# Mutations in a nanobody designed against Imm1

The target is the immunity protein Imm1 from *Bradyrhizobium*.

Target sequence: MRAQFFDRQDATNPLNETVVDGSPALRRIINDTRQRQPFLSELVGTNDRKLLLGLGSGDGCVQFSSTDGAPPYLMAVGTIEHEGGGTQEFLMGDTSTPMPRRYCLPMEKVAEIAVAFLETGERSSSVEWEEI

Starting nanobody, numbered sequentially along the chain: QVQLQESGGGLVQPGGSLRLSCAASGRTDNILRMSWFRQAPGKEREFVAVALVKVPMTFYADSVQGRFTVSRDDAKNTVYLQMNSLKPEDTAVYYCAIKRREDSGSSYAYWGQGTQVTVSA

Co-folded model of the target and the binder:
């Protein structure tokens, strides 16, 4: 399916509203933003579902939810458990979101999950998901 | 186990503002989210806004985006809904609900009694 990209940290980003219809378009966005401070973005699907994507430098994150903003909110669980907790900060507008490292993922995994969403409209089965 | 008490409803003119509060007491550990819903007569209950606790984010229904603001005070286990630019279609009973990690599924197990908001000239 086709989705639209939205930068939720910077509303003036020229990438906003870009149609993402597969892996090449998605990976171009990820690469173009790789040097930024971590920030939150969205892929808004045509099926009333969306992904919130943490992009930029460092690790990313993925949340799956409805485009109308209603619960539930499902986070992809990272592959490495962090003892003692900790967070990675992601920017959204002028606000910083302290994301628990339990929900932080390698950017390659973020890309794989987002490609699966573009293909199926659903959560990837390659990771565990946890309601928040 | 968890008791929820809403307050702050009332009658207001179109364009006016109200601030709703919902205090949670009892077993308030492991709350994942605190949400506002509303139900107008003859309609299904609908989502309004949510404050996530573990990942501190907020989300809104399209119909209230930009007009309503949800916030919370962790020290008081209280969630607030600031409602600005109120319209007659915002008339409803407003309910507070919480979801804890231990609750199964996506359903809310704990609901308040509701507070009436009426917007009319």
């Amino acid at each position: 399916m086709r989705a639209q990209f939205f930068d939720r940290q910077d509303a003036t980003n020229p990438l906003n509203e870009t149609v993402v219809d597969g892996s090449p378009a998605l990976r171009r966005i990820i690469n173009d933003t790789r040097q930024r401070q971590p920030f939150l973005s969205e892929l808004v699907g045509t099926n009333d579902r969306k992904l919130l994507l943490g992009l930029g430098s460092g690790d990313g994150c993925v949340q799956f939810s409805s485009t109308d903003g209603a619960p539930p909110y499902l986070m992809a669980v990272g592959t490495i458990e962090h003892e003692g907790g900790g967070t990675q900060e992601f920017l959204m507008g002028d606000t910083s979101t302290p994301m628990p490292r339990r929900y932080c993922l390698p950017m390659e995994k973020v890309a794989e999950i987002a490609v699966a969403f573009l293909e199926t409209g659903e959560r990837s089965s390659s990771v565990e998901w946890e309601e928040i | 186990q968890v008791q929820l008490q809403e307050s702050g409803g009332g009658l207001v003119q179109p364009g006016g503002s109200l601030r709703l509060s919902c205090a949670a007491s009892g077993r308030t550990d492991n709350i994942l989210r605190m949400s506002w819903f509303r139900q107008a007569p003859g309609k299904e209950r609908e989502f309004v806004a949510v404050a996530l606790v573990k990942v501190p984010m907020t989300f809104y229904a399209d119909s209230v985006q930009g007009r309503f603001t949800v916030s919370r005070d962790d020290a008081k286990n209280t969630v607030y809904l600031q409602m600005n630019s109120l319209k007659p279609e915002d008339t409803a009973v407003y309910y507070c609900a919480i979801k804890r990690r231990e609750d199964s599924g996506s359903s809310y197990a704990y609901w308040g009694q509701g507070t009436q908001v009426t917007v009319s000239a």

All structures and binding effects described here are computed, not measured.

## Round 1: V55S

Binder V55, in CDR2, rests against target M99, P100, Y103 and I132. With serine there, the nanobody is predicted to bind far worse. No reliable pose emerges, but a small polar side chain probably covers this hydrophobic patch poorly. V55 stays.

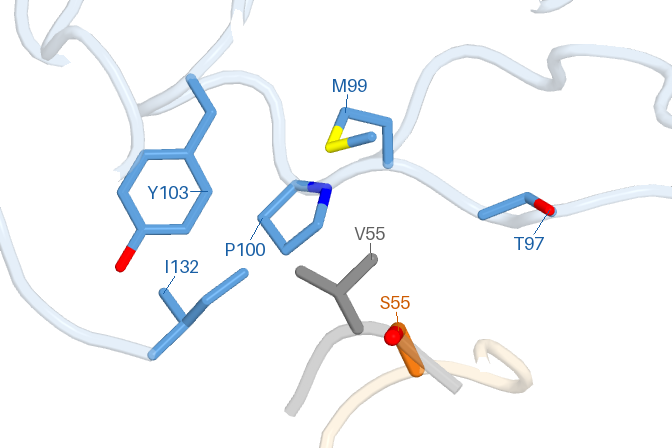
V55S laid onto the earlier pose, with the old side chain gray, the new orange, and target residues including M99 and Y103 blue. These views use one predicted model apiece and draw its polar contacts as dashes; only those that persist from model to model count as bonds in the text.

## Round 2: L32A/S106R

Binder L32 (CDR1) touches target E131 and I132, while binder S106 (CDR3) meets target P72. The paired mutations are expected to hurt greatly and are dropped. The variant cannot be placed confidently; lost leucine packing or arginine's bulk could be responsible.

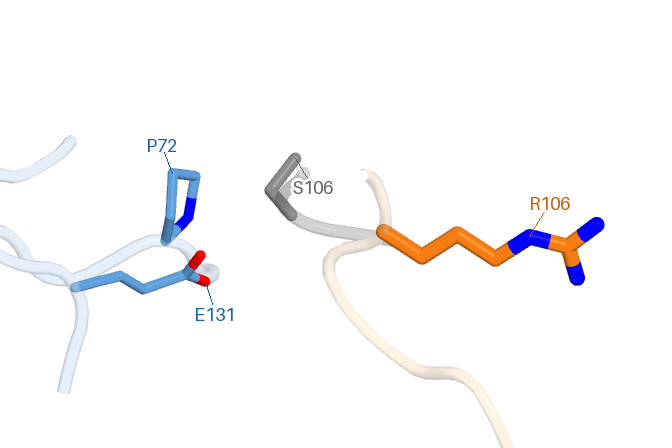
S106R overlaid on the earlier pose, with target P72 and E131.

## Round 3: P56I

Binder P56, in CDR2, lies against target P98. The isoleucine variant is predicted to bind far worse and is discarded. Its pose is uncertain, but proline restricts the backbone and may hold the loop in a suitable shape.

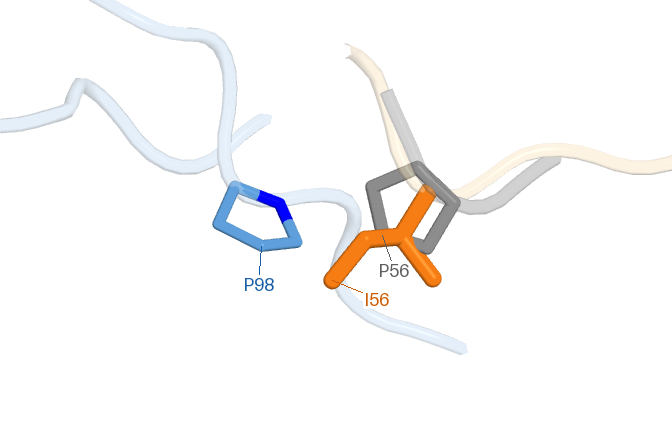
P56I beside target P98.

## Round 4: F59L

Binder F59, also in CDR2, contacts target Y73. Leucine is expected to leave binding about unchanged. It still reaches that tyrosine, suggesting that a ring is dispensable here. A salt bridge to target E130 passes from binder R101 to K54, and binder L32 loses target I132. The working design keeps F59.

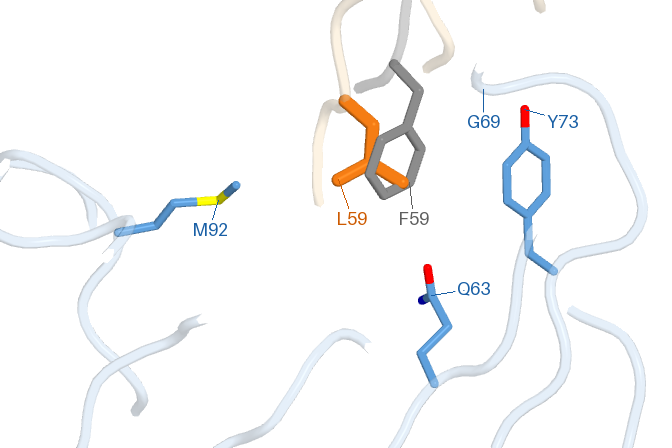
F59L with target Q63, Y73 and M92.

## Round 5: R33M

Binder R33 (CDR1) packs against target P71, Y73 and E131, forms a salt bridge with that glutamate, and hydrogen-bonds to the target I132 backbone. Methionine is expected to hurt severely and is not kept. No dependable pose results, plausibly because methionine offers length without a side-chain hydrogen-bond donor.

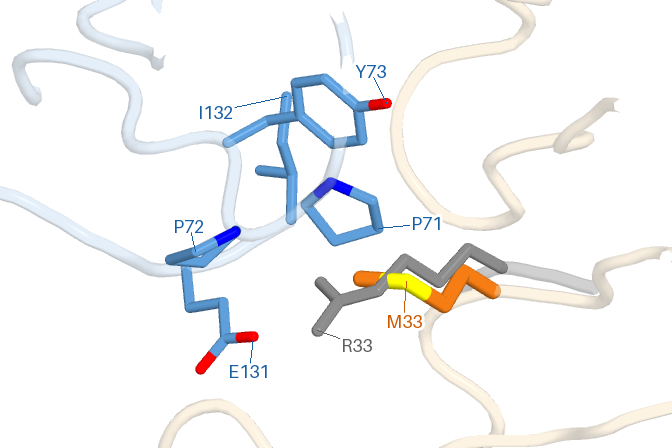
R33M with target Y73, E131 and I132.

## Round 6: V55T/S106V

These mutations alter binder V55, on the patch around target M99, and binder S106, against target P72. The variant is predicted to bind worse and is set aside. Its placement is unresolved. Threonine's hydroxyl may suit the nonpolar patch poorly, although S106V could also contribute.

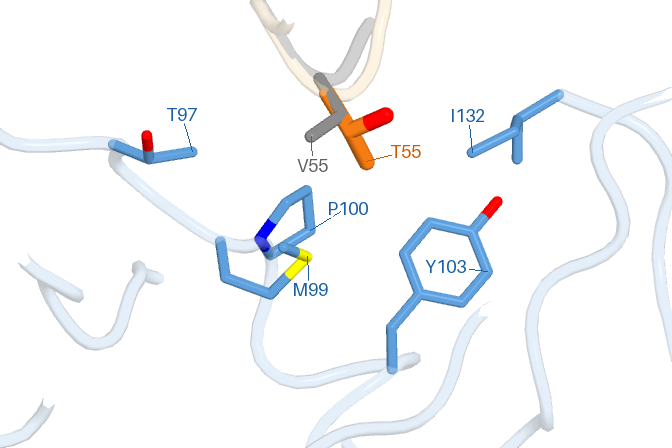
V55T with target M99, P100 and Y103.

## Round 7: V55F/G105V

Binder V55, on the same patch, changes alongside CDR3 residue G105, which grazes target E131. This pair is expected to hurt greatly and is dropped. Without a trustworthy pose, crowding by phenylalanine and lost glycine flexibility both remain possible causes.

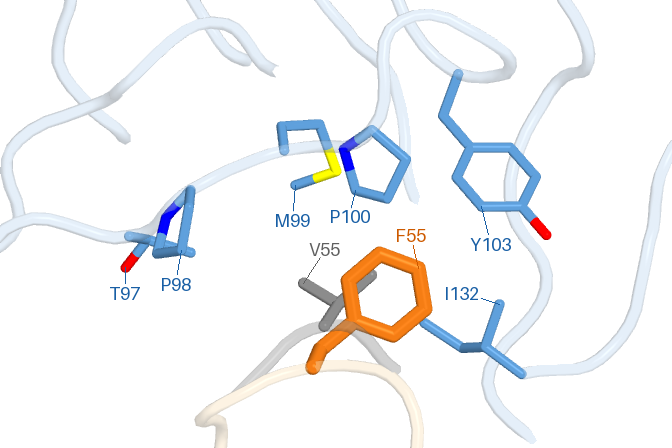
V55F with target M99, Y103 and I132.

## Round 8: L52F

Binder L52, in CDR2, sits against target Y73 and I132. The phenylalanine variant is predicted to bind better and becomes the working design. The ring keeps both partners and may fill the space between them more fully. Binder S106 gains a hydrogen bond to target E131, while binder F47 loses packing with target A70 and P71, and binder V50 with target Y73.

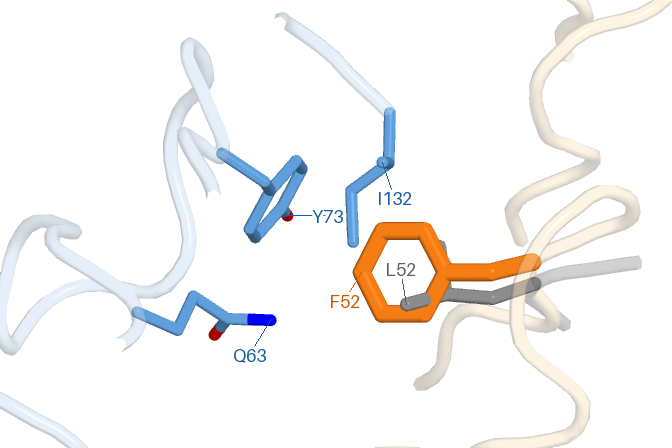
Binder L52F with target Q63, Y73 and I132.

## Round 9: P56D

Aspartate replaces binder P56, the partner of target P98. The mutation is expected to hurt, so proline stays. That contact persists, so contacts do not explain the result; lost loop rigidity might.

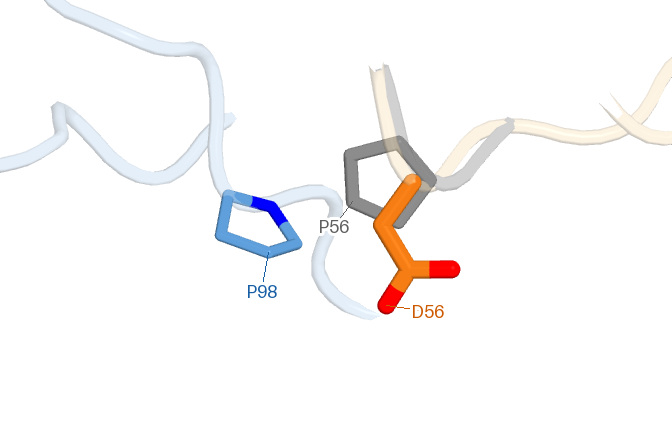
P56D beside target P98.

## Round 10: R33W

In the working design, binder R33 touches target Y73 and retains its polar bonds to target E131 and I132. With tryptophan, the nanobody is predicted to bind far worse. No convincing pose is found, perhaps because the rigid indole cannot fit while reaching the target backbone. The mutation is discarded.

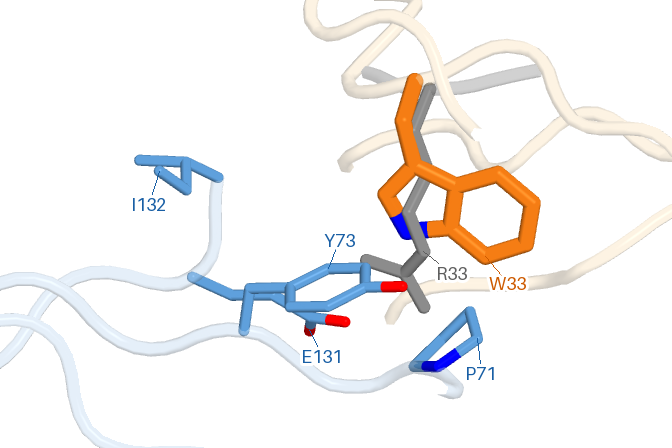
R33W with target Y73, E131 and I132.

## Round 11: L32F/K99D

Binder L32 leans on target I132, and binder K99 (CDR3) brushes target E131. Together the mutations are expected to hurt severely, and neither is kept. The pose is uncertain: the ring may fit poorly, or aspartate may repel the target glutamate.

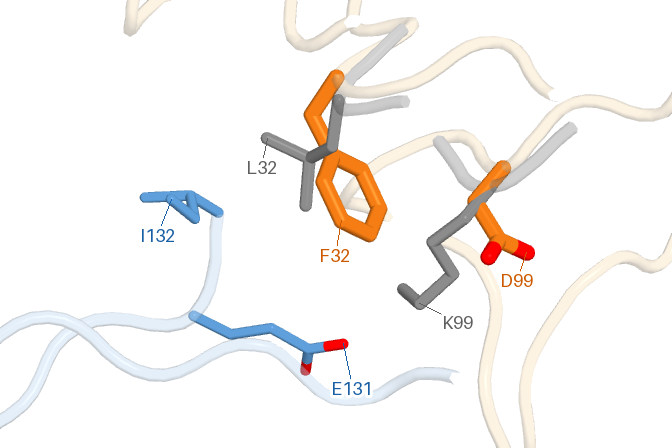
L32F/K99D with target E131 and I132.

## Round 12: L32Y

Binder L32, against target I132, now changes alone. The tyrosine variant is predicted to bind far worse and is dropped. It too lacks a reliable pose. The position may need leucine's size and shape, though only this round isolates it.

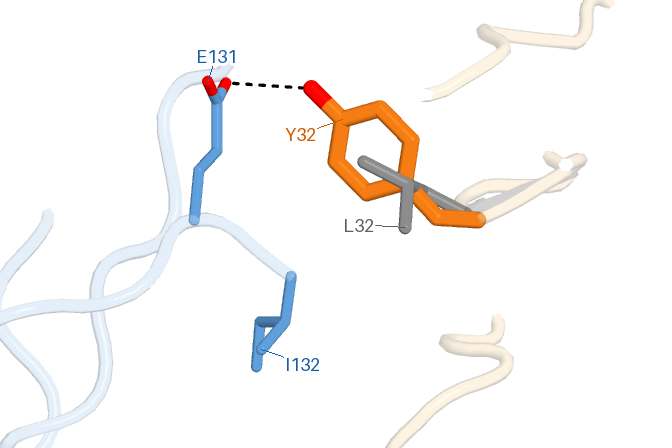
L32Y with target E131 and I132.

## Round 13: K54A/V55I

Binder K54 (CDR2) skims target P100, Y103 and E130, while binder V55 contacts target M99, Y103 and I132. The pair is expected to help and joins L52F in the working design. Binder I55 reaches target M75 in place of I132, keeping M99 and Y103. Binder A54 remains peripheral, and binder M57 loses target T97. Isoleucine's extra carbon may fill the patch better, but removing lysine could also matter.

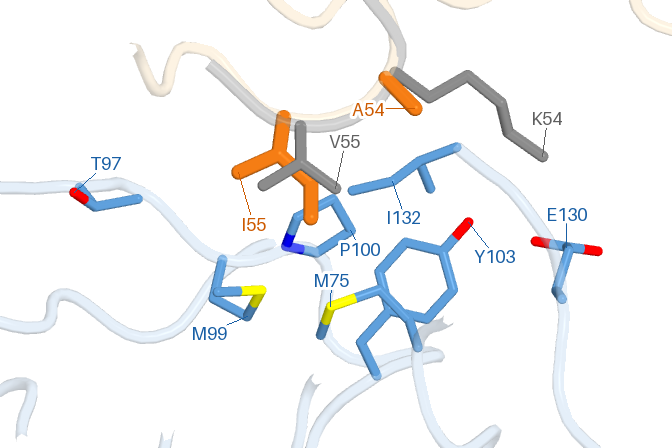
K54A/V55I with target M75, M99, Y103 and E130.

## Round 14: R33Y/F52L

Tyrosine replaces binder R33, which bonds to target E131 and I132, while binder F52, against target Y73 and I132, reverts to leucine. The combination is predicted to bind worse and is not kept. Binder Y33 packs broadly and hydrogen-bonds to target E131, but lacks the I132 backbone bond. The restored leucine keeps the same partners, and binder S106 loses target P72 and E131. The missing backbone bond and the reversal of L52F are both plausible costs.

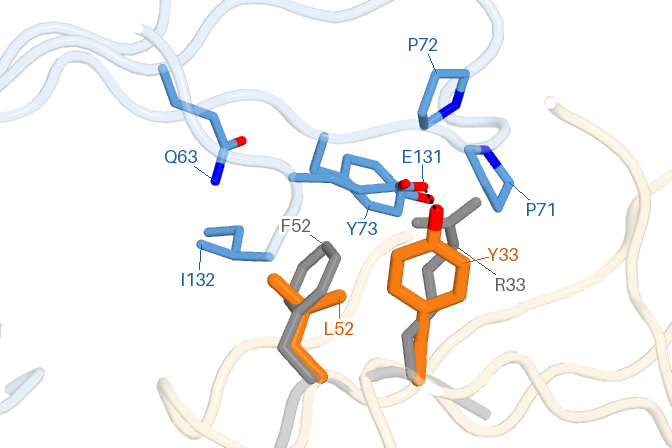
R33Y/F52L with target P71, Y73, E131 and I132.

## Round 15: V50M/F52Y

Binder V50 (CDR2) lightly contacts target Y73, and binder F52 rests on target Y73 and I132. These mutations are expected to hurt greatly, leaving the working design unchanged. No clear pose emerges; methionine's length or tyrosine's hydroxyl may be hard to accommodate.

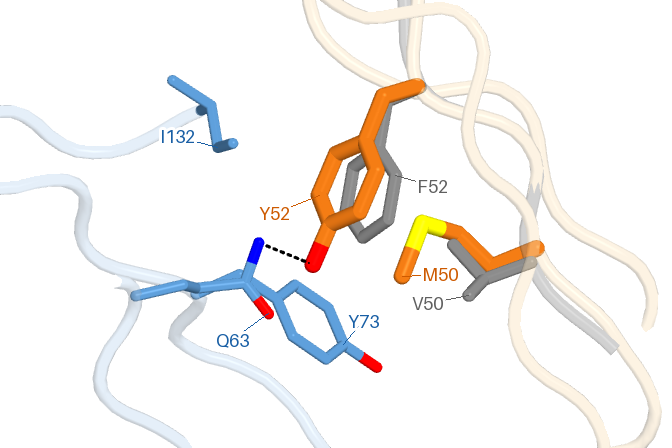
V50M/F52Y with target Q63, Y73 and I132.

## Round 16: R33N

Asparagine replaces binder R33, which touches target Y73, pairs with target E131 and bonds to the target I132 backbone. The variant is predicted to bind far better and is carried forward. Binder N33 retains only the backbone hydrogen bond. Binder F59 gains packing with target L52 and Y73, and binder K99 with target P71, while binder S106 loses target P72 and E131. A compact donor may preserve the important bond while letting neighbors settle closer.

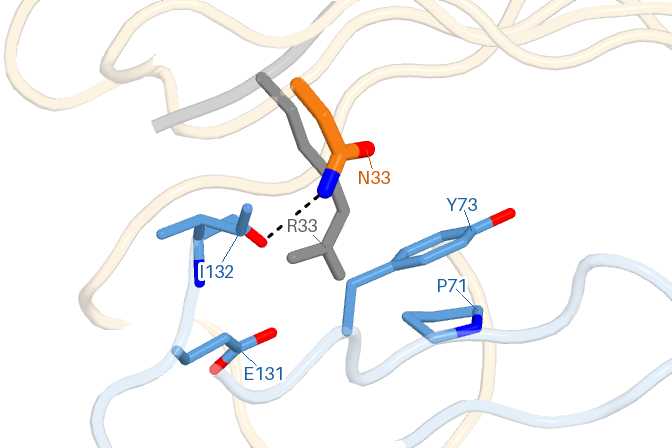
R33N with target P71, Y73, E131 and I132.

## R33N/L52F/K54A/V55I

The best design overall carries these mutations and is predicted to bind far better than the start, with a confidently modelled interface.

Final sequence: QVQLQESGGGLVQPGGSLRLSCAASGRTDNILNMSWFRQAPGKEREFVAVAFVAIPMTFYADSVQGRFTVSRDDAKNTVYLQMNSLKPEDTAVYYCAIKRREDSGSSYAYWGQGTQVTVSA

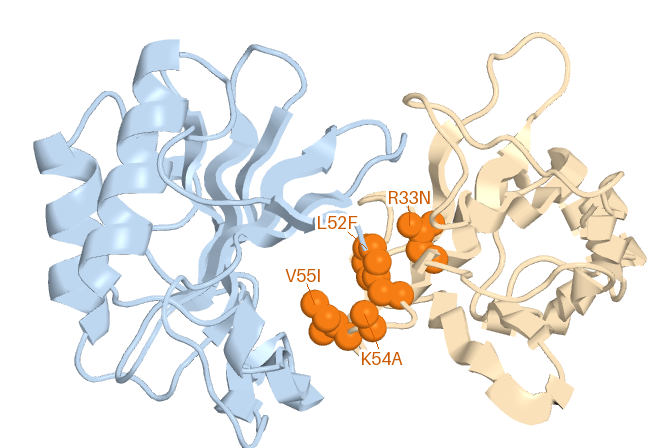
The final complex, with the target pale blue, the binder pale orange and the mutated side chains as orange spheres.

In this model, CDR2 supplies most of the packing. Binder V50, F52 and F59 gather at target Y73, binder I55 covers target M75, M99, P100 and Y103, and binder M57 meets target L52 and T97. From CDR3, K99 forms a salt bridge with target E131.

On the binder, the predictions favor a compact hydrogen-bond donor at 33, phenylalanine at 52, a branched hydrophobic residue at 55, proline at 56 and leucine at 32. Position 59 tolerates leucine, at least in the starting design. They disfavor methionine or tryptophan at 33, serine at 55, tyrosine at 32, and isoleucine or aspartate at 56. Less certainly, since the evidence comes from paired mutations, they also argue against tyrosine at 33 or 52, threonine or phenylalanine at 55, and a negative charge at 99.